# Substitutions in a minibinder against pseudouridine synthase

The target is pseudouridine synthase.

Target sequence: MKSSKFKFEAAILYEDADFILINKPPFISTLEDRQDPVNILALAREYEPDAQVCHRLDKDTSGVLAIARHPDAYRHLSMQLENRQVTKIYHAVVDGTHNFTNQLVDAPILKQNDGTVKISRSGKEAQTWFTSLQAYKNHTLVACKPVTGRMHQIRIHLARLGASITGDTLYGGKPFFVSEVKRGFNLKKMTEEEPLMKRMALHAQSLQFLLPDGKEITTEAPYPKDFQALIRQLASHKR

Starting binder: MIFFYLDKNKKVHMDIDENGKVSSFILDLDEEEKRDLIEYADEFLEEYEDNDDYFMRLQTLKEVKKFLEKLLE

This is the structural model for those sequences.
């Protein structure tokens, strides 16, 4: 991982007078970690002193993150988020072969004392749409559209469908090893094989909202190297 | 909708947005009023924590709370 070499300006996907949208790398927190001051908000404020992050991604989640340059822009996007007028699309690689076509999971999510979540009638409203983009032999690339923003929502909703995110061991996903798809890999090594991705295969692919002048923008984030490598390995698999 | 935020000059703002009409105030708080705003922030955070639908209001409110606590040390 090269997080110590992250350069905020190089991650910018879109920038205007009101907003900065970045491709957040994995393994960097959106907000202050209690014991680690390195986070996206702090880096954004070195670039734009009045910056505020408009939403968050988990530390291990990569992809599009919106940053407001000033309070009016911040409030503008906040209203759209609260009114569910922002479209967020994630891409996930999940275990197993699945054919989802606008599959809704409408299942409340309850936060547990151990920092995990579960689906429960006593939980908070949560809805996510899923569509399979590409099936592979033992995995699937899935587009995930959360309507609500609950803790671990995509993760637990995919697990509910029996399609846990690859590498999401907390909710039943399994690490991916190159030896699963490539004959002869690791035969000459003296050590155990490590997973191709050292995180769950989840990427915030795009964000769509209205700018203050009424123009709709959609910003897409290219896959980071680990996600891209996983896709290449899955696509090269015969049958 | 009510937004509290801290500007770069360490001034606490309150913005009230009523259907696109925004009224903005810079707050000049005495010690009791600072404590009252901290209590309000604690109650709001407790009720809405881990709800990303409210992420942006929670985030700025946390910053205001932290600033006010330092002033009262």
């Amino acid at each position: 991982m090269k997080s110590s070499k992250f350069k905020f300006e190089a991650a910018i996907l879109y920038e205007d007078a009101d907003f900065i949208l970045i491709n957040k790398p994995p393994f960097i927190s959106t907000l202050e970690d209690r014991q680690d001051p390195v986070n996206i908000l702090a880096l954004a404020r070195e670039y734009e002193p009045d910056a505020q992050v408009c939403h968050r991604l988990d530390k291990d989640t990569s992809g599009v993150l919106a940053i407001a340059r000033h309070p009016d822009a911040y409030r503008h996007l906040s209203m759209q988020l609260e009114n569910r007028q922002v479209t967020k699309i994630y891409h996930a690689v999940v275990d197993g072969t699945h054919n989802f076509t606008n599959q809704l999971v409408d299942a409340p999510i309850l936060k547990q004392n151990d920092g995990t979540v579960k689906i429960s009638r006593s939980g908070k409203e949560a809805q996510t749409w899923f569509t399979s983009l590409q099936a592979y032999k033992n995995h699937t690339l899935v587009a995930c559209k959360p309507v609500t923003g609950r803790m671990h929502q995509i993760r637990i909703h995919l697990a509910r469908l029996g399609a846990s995110i690859t590498g999401d061991t907390l909710y039943g996903g399994k690490p991916f090893f190159v030896s699963e798809v490539k004959r002869g890999f690791n035969l000459k090594k003296m050590t155990e094989e490590e997973p191709l991705m050292k995180r769950m295969a989840l990427h915030a692919q795009s964000l769509q909202f209205l700018l203050p002048d009424g123009k709709e923008i959609t910003t897409e984030a290219p896959y980071p190297k680990d996600f891209q490598a996983l896709i290449r390995q899955l696509a090269s698999h015969k049958r | 909708m009510i937004f509290f935020y801290l500007d770069k000059n360490k001034k606490v703002h309150m913005d009230i947005d009523e259907n696109g009409k925004v009224s903005s105030f810079i707050l000049d708080l005495d010690e009791e009023e600072k404590r009252d705003l901290i209590e309000y922030a604690d109650e709001f955070l407790e009720e809405y924590e881990d709800n990303d639908d409210y992420f942006m209001r929670l985030q700025t409110l946390k910053e205001v709370k932290k600033f006010l606590e330092k002033l009262l040390e």

All structures and binding effects described here are computed predictions, not measurements.

## D53G/M56Y

Binder Asp53 grazes the target from a loop, while Met56, in helix 2, rests against target Cys54, Tyr74, Ser78 and Leu81. If the binder carried D53G/M56Y, would predicted binding get stronger?

No, it would weaken, so the starting design remains the parent sequence. The variant has no reliable modelled position on the target, leaving the cause unclear.

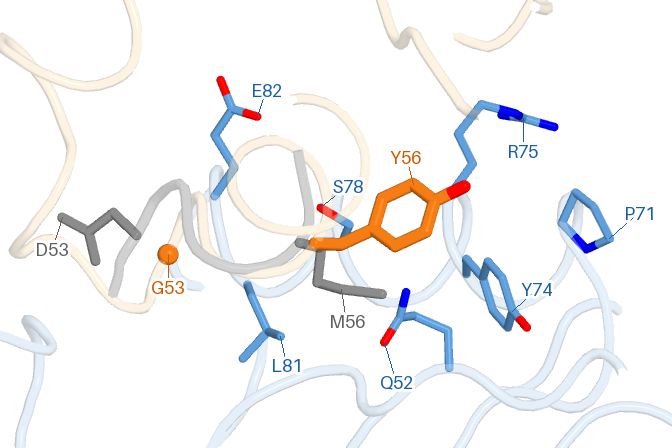
D53G/M56Y, with old side chains gray, new ones orange and target residues, including Tyr74, Ser78 and Glu82, blue. The close-ups each come from a single predicted structure, whose polar contacts are dashed; some don't hold up in repeat predictions, and the text doesn't count them.

## N51D

Binder loop residue Asn51 brushes target Gly149 and Arg150. Is the N51D variant predicted to bind worse?

No, about equally, and the parent sequence stays. Asp51 forms salt bridges with target Arg84 and Arg150, but the cost of drawing charges out of water may cancel the gain.

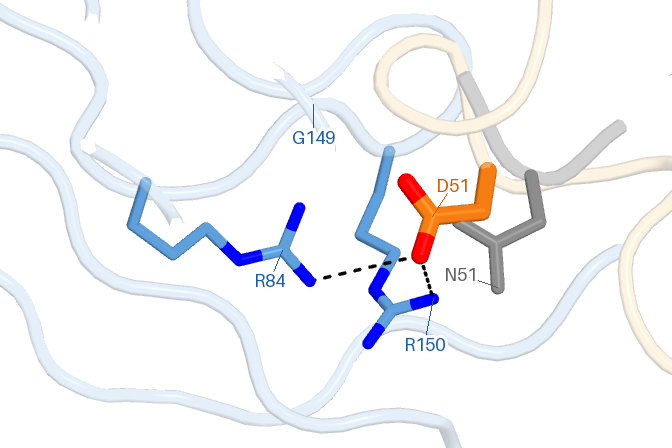
N51D beside target Arg84, Gly149 and Arg150.

## K8R

Binder Lys8, in a loop, forms a salt bridge with target Asp50. In which direction does K8R push predicted binding?

Upward, and this variant becomes the parent sequence. Arg8 keeps the bridge and also lies against target Pro49 and Asp50. Its broad, flat guanidinium group probably offers more packing surface for the same charge.

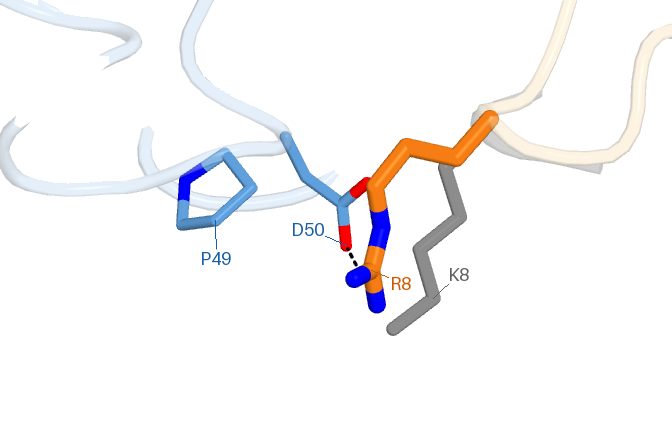
K8R beside target Pro49 and Asp50.

## F3L/R57M

Binder Phe3, in strand 1, covers target Tyr74, Arg75 and Ser78, while Arg57 in helix 2 pairs with target Glu82. Does F3L/R57M help predicted binding, hurt it, or do neither?

It hurts badly and is dropped. Leu3 no longer reaches target Ser78, and neutral Met57 gives up the salt bridge. Either loss could matter, and this round cannot separate them.

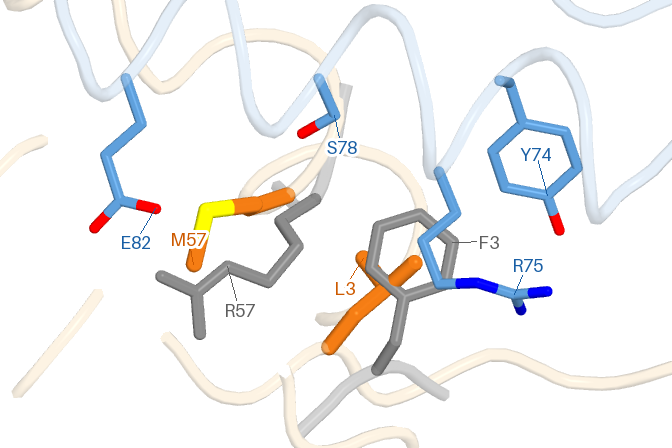
F3L/R57M with target Tyr74, Arg75, Ser78 and Glu82.

## D17R

Binder Asp17, in strand 2, leans on target Met79. Would D17R strengthen modelled binding?

No, it would weaken it, so Asp17 stays. Arg17 still touches Met79, but binder Asp53 loses its salt bridge to target Arg84, and binder Met56 its backbone hydrogen bond to target Tyr74. A positive charge near target Arg75 may unsettle the fit.

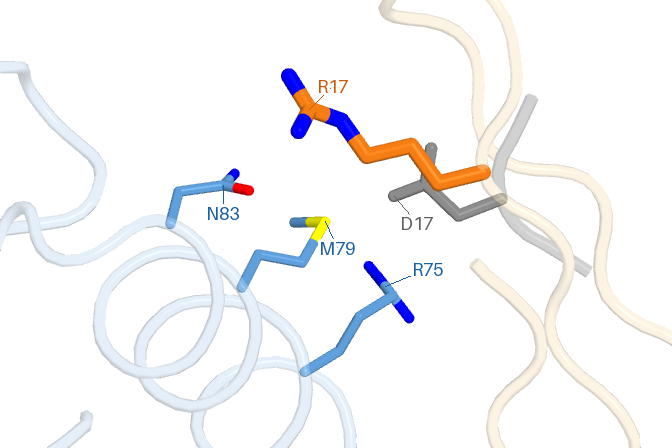
D17R with target Arg75, Met79 and Asn83.

## S24K/T60Q

Binder Ser24, in strand 3, has no lasting target contact; Thr60, in helix 2, touches target Gln52 and hydrogen-bonds to target Tyr74. Is S24K/T60Q expected to bind worse?

No, far better, and both substitutions enter the parent sequence. Lys24 forms a salt bridge with target Asp72, despite the nearby positive charge of target Arg75. Gln60 rests on Tyr74 without the hydrogen bond. The new charge pair may contribute, but neither substitution is tested alone.

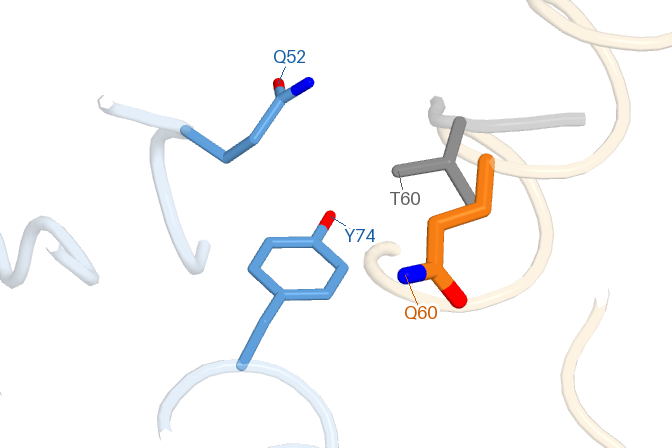
T60Q beside target Gln52 and Tyr74.

## M56P/L58T

Binder Met56 nestles among target Cys54, Tyr74, Leu77, Ser78 and Leu81, while its helix neighbor Leu58 has no steady partner on the target. Which way does M56P/L58T move predicted binding?

Sharply downward, and the pair is discarded. Pro56 keeps the backbone hydrogen bond to Tyr74 but misses Leu77 and Leu81, and binder Asp17 loses its bridge to target Arg75. Thr58 stays off the interface but might weaken the binder's fold, so the blame is uncertain.

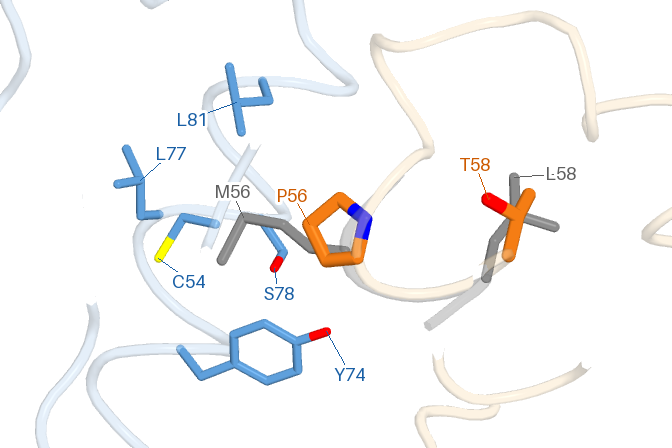
M56P/L58T with target Cys54, Tyr74, Leu77, Ser78 and Leu81.

## Q59H

Binder Gln59, in helix 2, only skims target Leu31 and Tyr74. Is Q59H predicted to be helpful, harmful or neutral?

Harmful, so Gln59 stays. His59 settles against Leu31, but binder Met56 loses target Leu77 and Leu81. The rigid ring may gain its contact at the expense of neighboring packing.

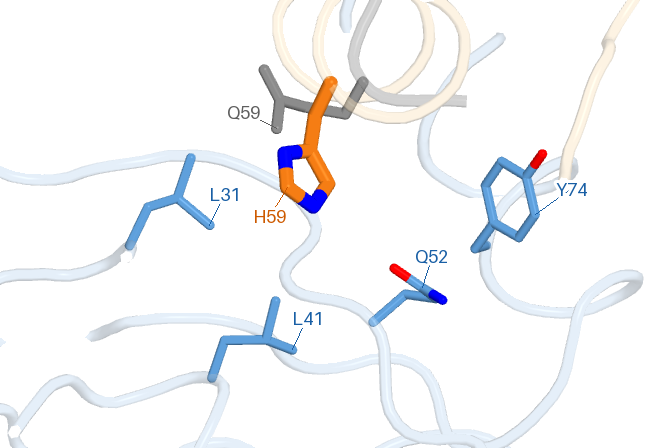
Q59H with target Leu31, Leu41, Gln52 and Tyr74.

## M56P/Q59H

Binder Met56 spans the target patch from Cys54 to Leu81, and binder Gln59 lightly meets target Leu31 and Tyr74. If the binder carried M56P/Q59H, would computed binding get stronger?

No, it would weaken greatly, and the parent sequence stands. His59 again meets Leu31, while Pro56 misses target Leu77 and Leu81. The drop exceeds that of Q59H alone, suggesting that proline adds a cost in this combination.

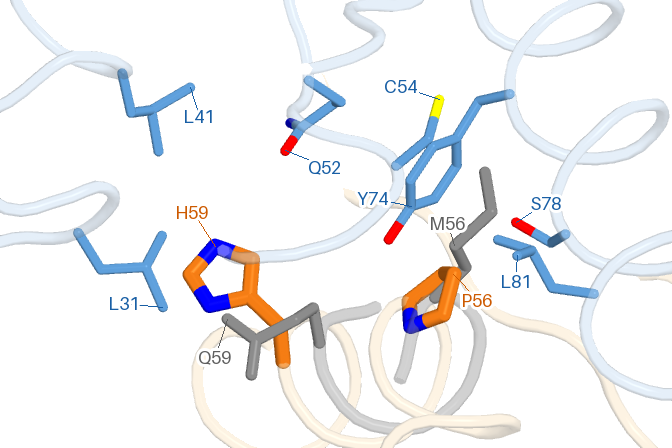
M56P/Q59H with target residues including Leu31, Cys54 and Tyr74.

## Y5W

Binder Tyr5, in strand 1, lies against target Pro71. Is the Y5W variant predicted to bind worse?

No, about equally, and it is not adopted. Trp5 also covers Pro71, though binder Glu63 loses its hydrogen bond to target Gln52. Either aromatic ring seems to give the proline a suitable face.

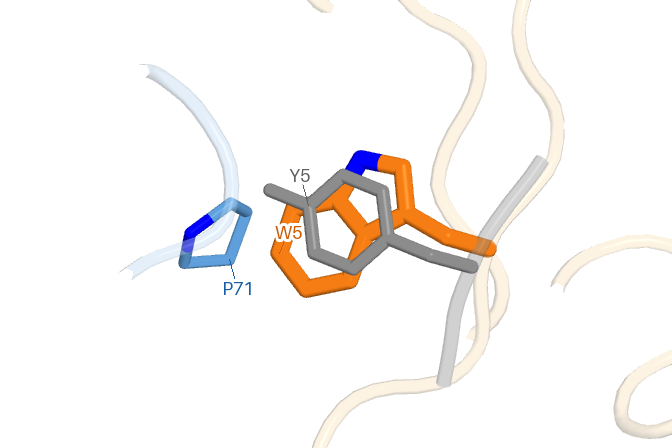
Y5W beside target Pro71.

## Y54N

Binder Tyr54, in the loop before helix 2, rests on target Glu82. In which direction does Y54N push modelled binding?

Downward, so Tyr54 remains. Asn54 hydrogen-bonds to Glu82, but a bond that competes with water probably cannot repay the lost ring packing.

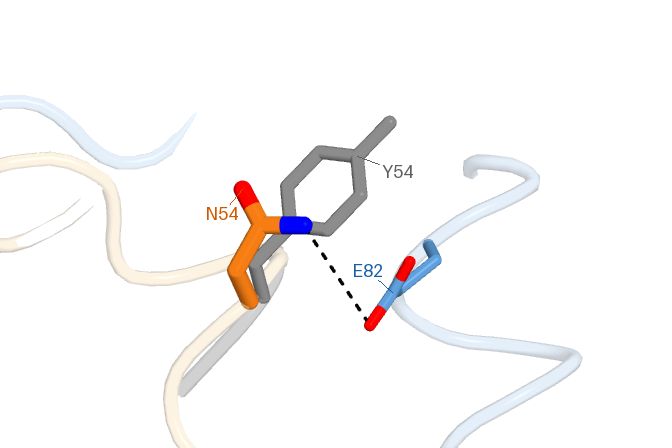
Y54N beside target Glu82.

## D17Y

In the parent sequence, binder Asp17 pairs with target Arg75 and touches target Met79. Does D17Y help, hurt or leave predicted binding alone?

It hurts and is set aside. Tyr17 contacts both residues, trading the salt bridge for a hydrogen bond, and binder Tyr5 loses target Pro71. Since arginine also fares worse, position 17 appears to favor a small, negative side chain.

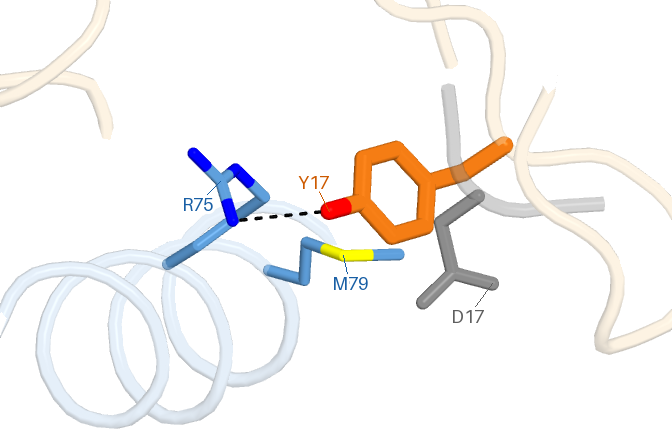
D17Y beside target Arg75 and Met79.

## M56P/E73Q

Binder Met56 contacts target Cys54 and the helix bearing Tyr74, whereas the binder's terminal Glu73 makes no regular contact. Would M56P/E73Q strengthen predicted binding?

No, it would weaken it, and neither substitution is kept. The binder shifts, placing Pro56 against target Val53, Cys54 and His55 and separating binder Asp17 from target Arg75. Gln73 stays free, and the contacts do not reveal which substitution drives the move.

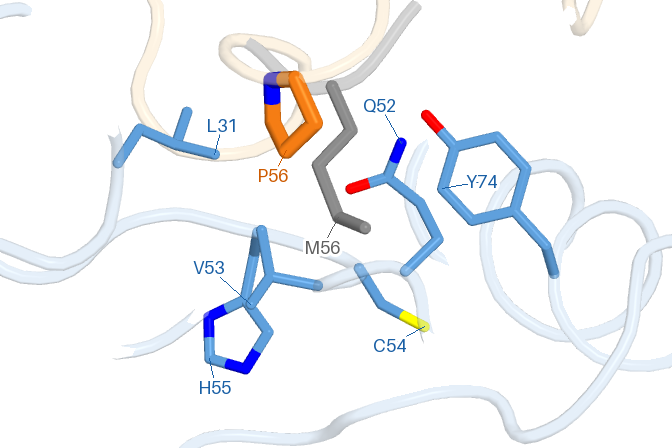
M56P, with the old binder overlaid on the new pose, near target Val53, Cys54, His55 and Tyr74.

## Y5L/D53N

Binder Tyr5 covers target Pro71, and binder Asp53 forms a salt bridge with target Arg84. Is Y5L/D53N expected to bind worse?

Yes, far worse, leaving the parent sequence unchanged. Leu5 loses Pro71, and the binder moves, pulling its Phe3 off target Arg75 and Met79. Asn53 finds hydrogen bonds to target Glu82, Lys88 and Val147, which apparently cannot replace the lost packing and charge pairing.

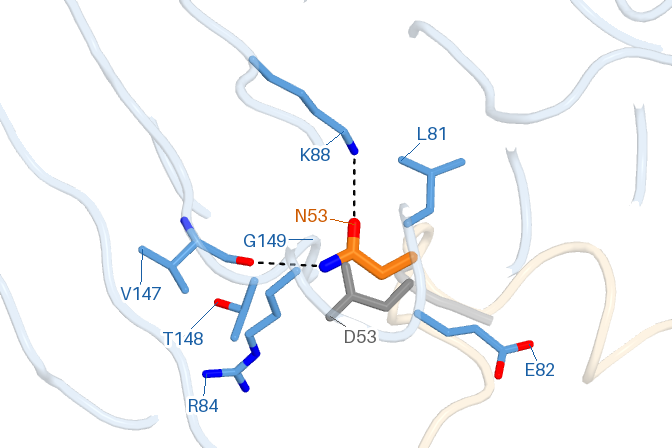
D53N with target residues including Glu82, Arg84, Lys88 and Val147.

## K24R/Q60N

Binder Lys24 pairs with target Asp72 close to target Arg75, and binder Gln60 leans on target Tyr74. Which way does K24R/Q60N push computed binding?

Downward, so Lys24 and Gln60 stay. Arg24 has the same charged neighbors. Asn60 hydrogen-bonds to target Gln52 and Tyr74, while binder Glu63 loses its bond to Gln52. These contacts do not clearly explain the decline.

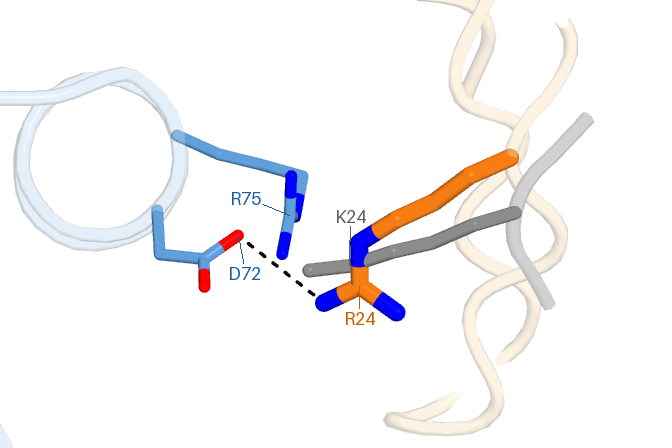
K24R beside target Asp72 and Arg75.

## N51M

Binder Asn51 now rests against target Arg150. Is the predicted effect of N51M helpful, harmful or neutral?

Neutral, and Asn51 is retained. Met51 lies along target Lys124 and Arg150. As with aspartate, extra contacts bring no clear gain, perhaps because this loop site remains exposed to water.

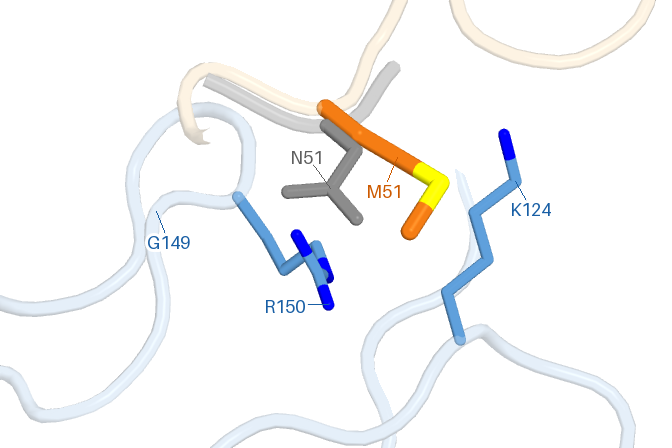
N51M with target Lys124, Gly149 and Arg150.

## N19G/M56P

Binder Asn19 sits in a loop with no lasting target contact, while binder Met56 touches target Cys54, Tyr74, Leu77, Ser78 and Leu81. If the binder carried N19G/M56P, would predicted binding get stronger?

Yes, and the pair joins the parent sequence. Pro56 keeps all those partners but Leu77, along with the backbone hydrogen bond to Tyr74. Gly19 makes no steady contact but may ease a turn, and proline may suit the start of helix 2. Since M56P fares worse in its other pairings, where Leu81 is lost, the credit belongs to the combination.

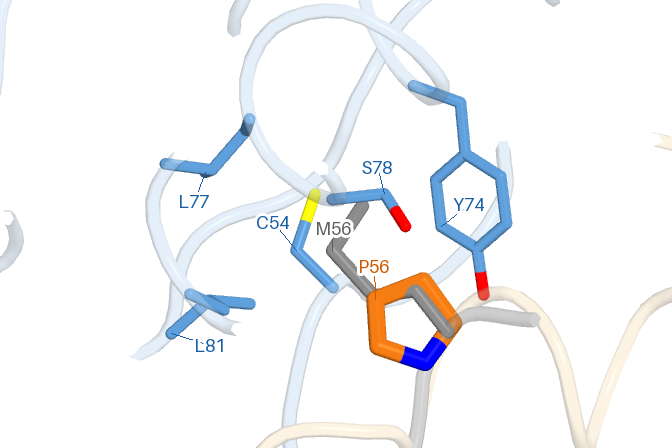
M56P with target Cys54, Tyr74, Leu77, Ser78 and Leu81.

## N51G/F55W

Binder Asn51 touches target Arg150, and Phe55, in helix 2, fits among target Leu31, Val53, Cys54, His55 and Arg56. Is N51G/F55W predicted to bind worse?

Yes, much worse, and it is dropped. Trp55 hydrogen-bonds to the backbone of target Val53, but both it and binder Pro56 lose target Cys54. Gly51 hardly reaches Arg150. An oversized ring, a looser loop or both may be responsible.

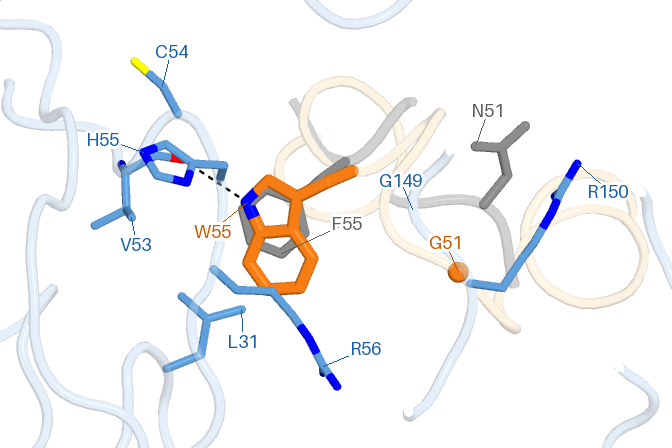
N51G/F55W with target residues including Val53, Cys54, His55 and Arg150.

## K8R/N19G/S24K/M56P/T60Q

The best design overall carries these substitutions. Its interface is modelled with confidence, and it is predicted to bind far better than the starting design.

Final binder: MIFFYLDRNKKVHMDIDEGGKVSKFILDLDEEEKRDLIEYADEFLEEYEDNDDYFPRLQQLKEVKKFLEKLLE

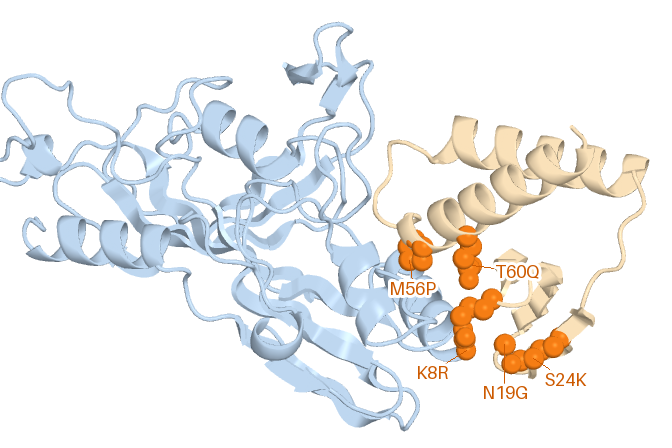
The final complex, with the target pale blue, the binder pale orange and changed side chains as orange spheres.

## What this target wants from a binder

The predictions favor a packed center, with binder Phe55 against the target's Val53–Arg56 loop and binder residue 56 reaching from target Cys54 to Leu81. Methionine serves at 56, and proline comes out ahead only alongside Gly19. Aromatic rings at binder positions 3, 5 and 54 appear to suit target Arg75, Pro71 and Glu82, respectively.

Around that center, the predictions favor complementary charges: binder Arg8 with target Asp50, binder Asp17 with target Arg75, and binder Lys24, introduced together with Gln60, with target Asp72. The best design also keeps salt bridges from binder Asp53 and Arg57 to target Arg84 and Glu82.

They disfavor arginine or tyrosine at binder position 17, asparagine at 54, histidine at 59, and paired substitutions that remove both a ring and a salt bridge or combine Trp55 with Gly51. A new hydrogen bond seems a poor trade for established packing or charge pairing.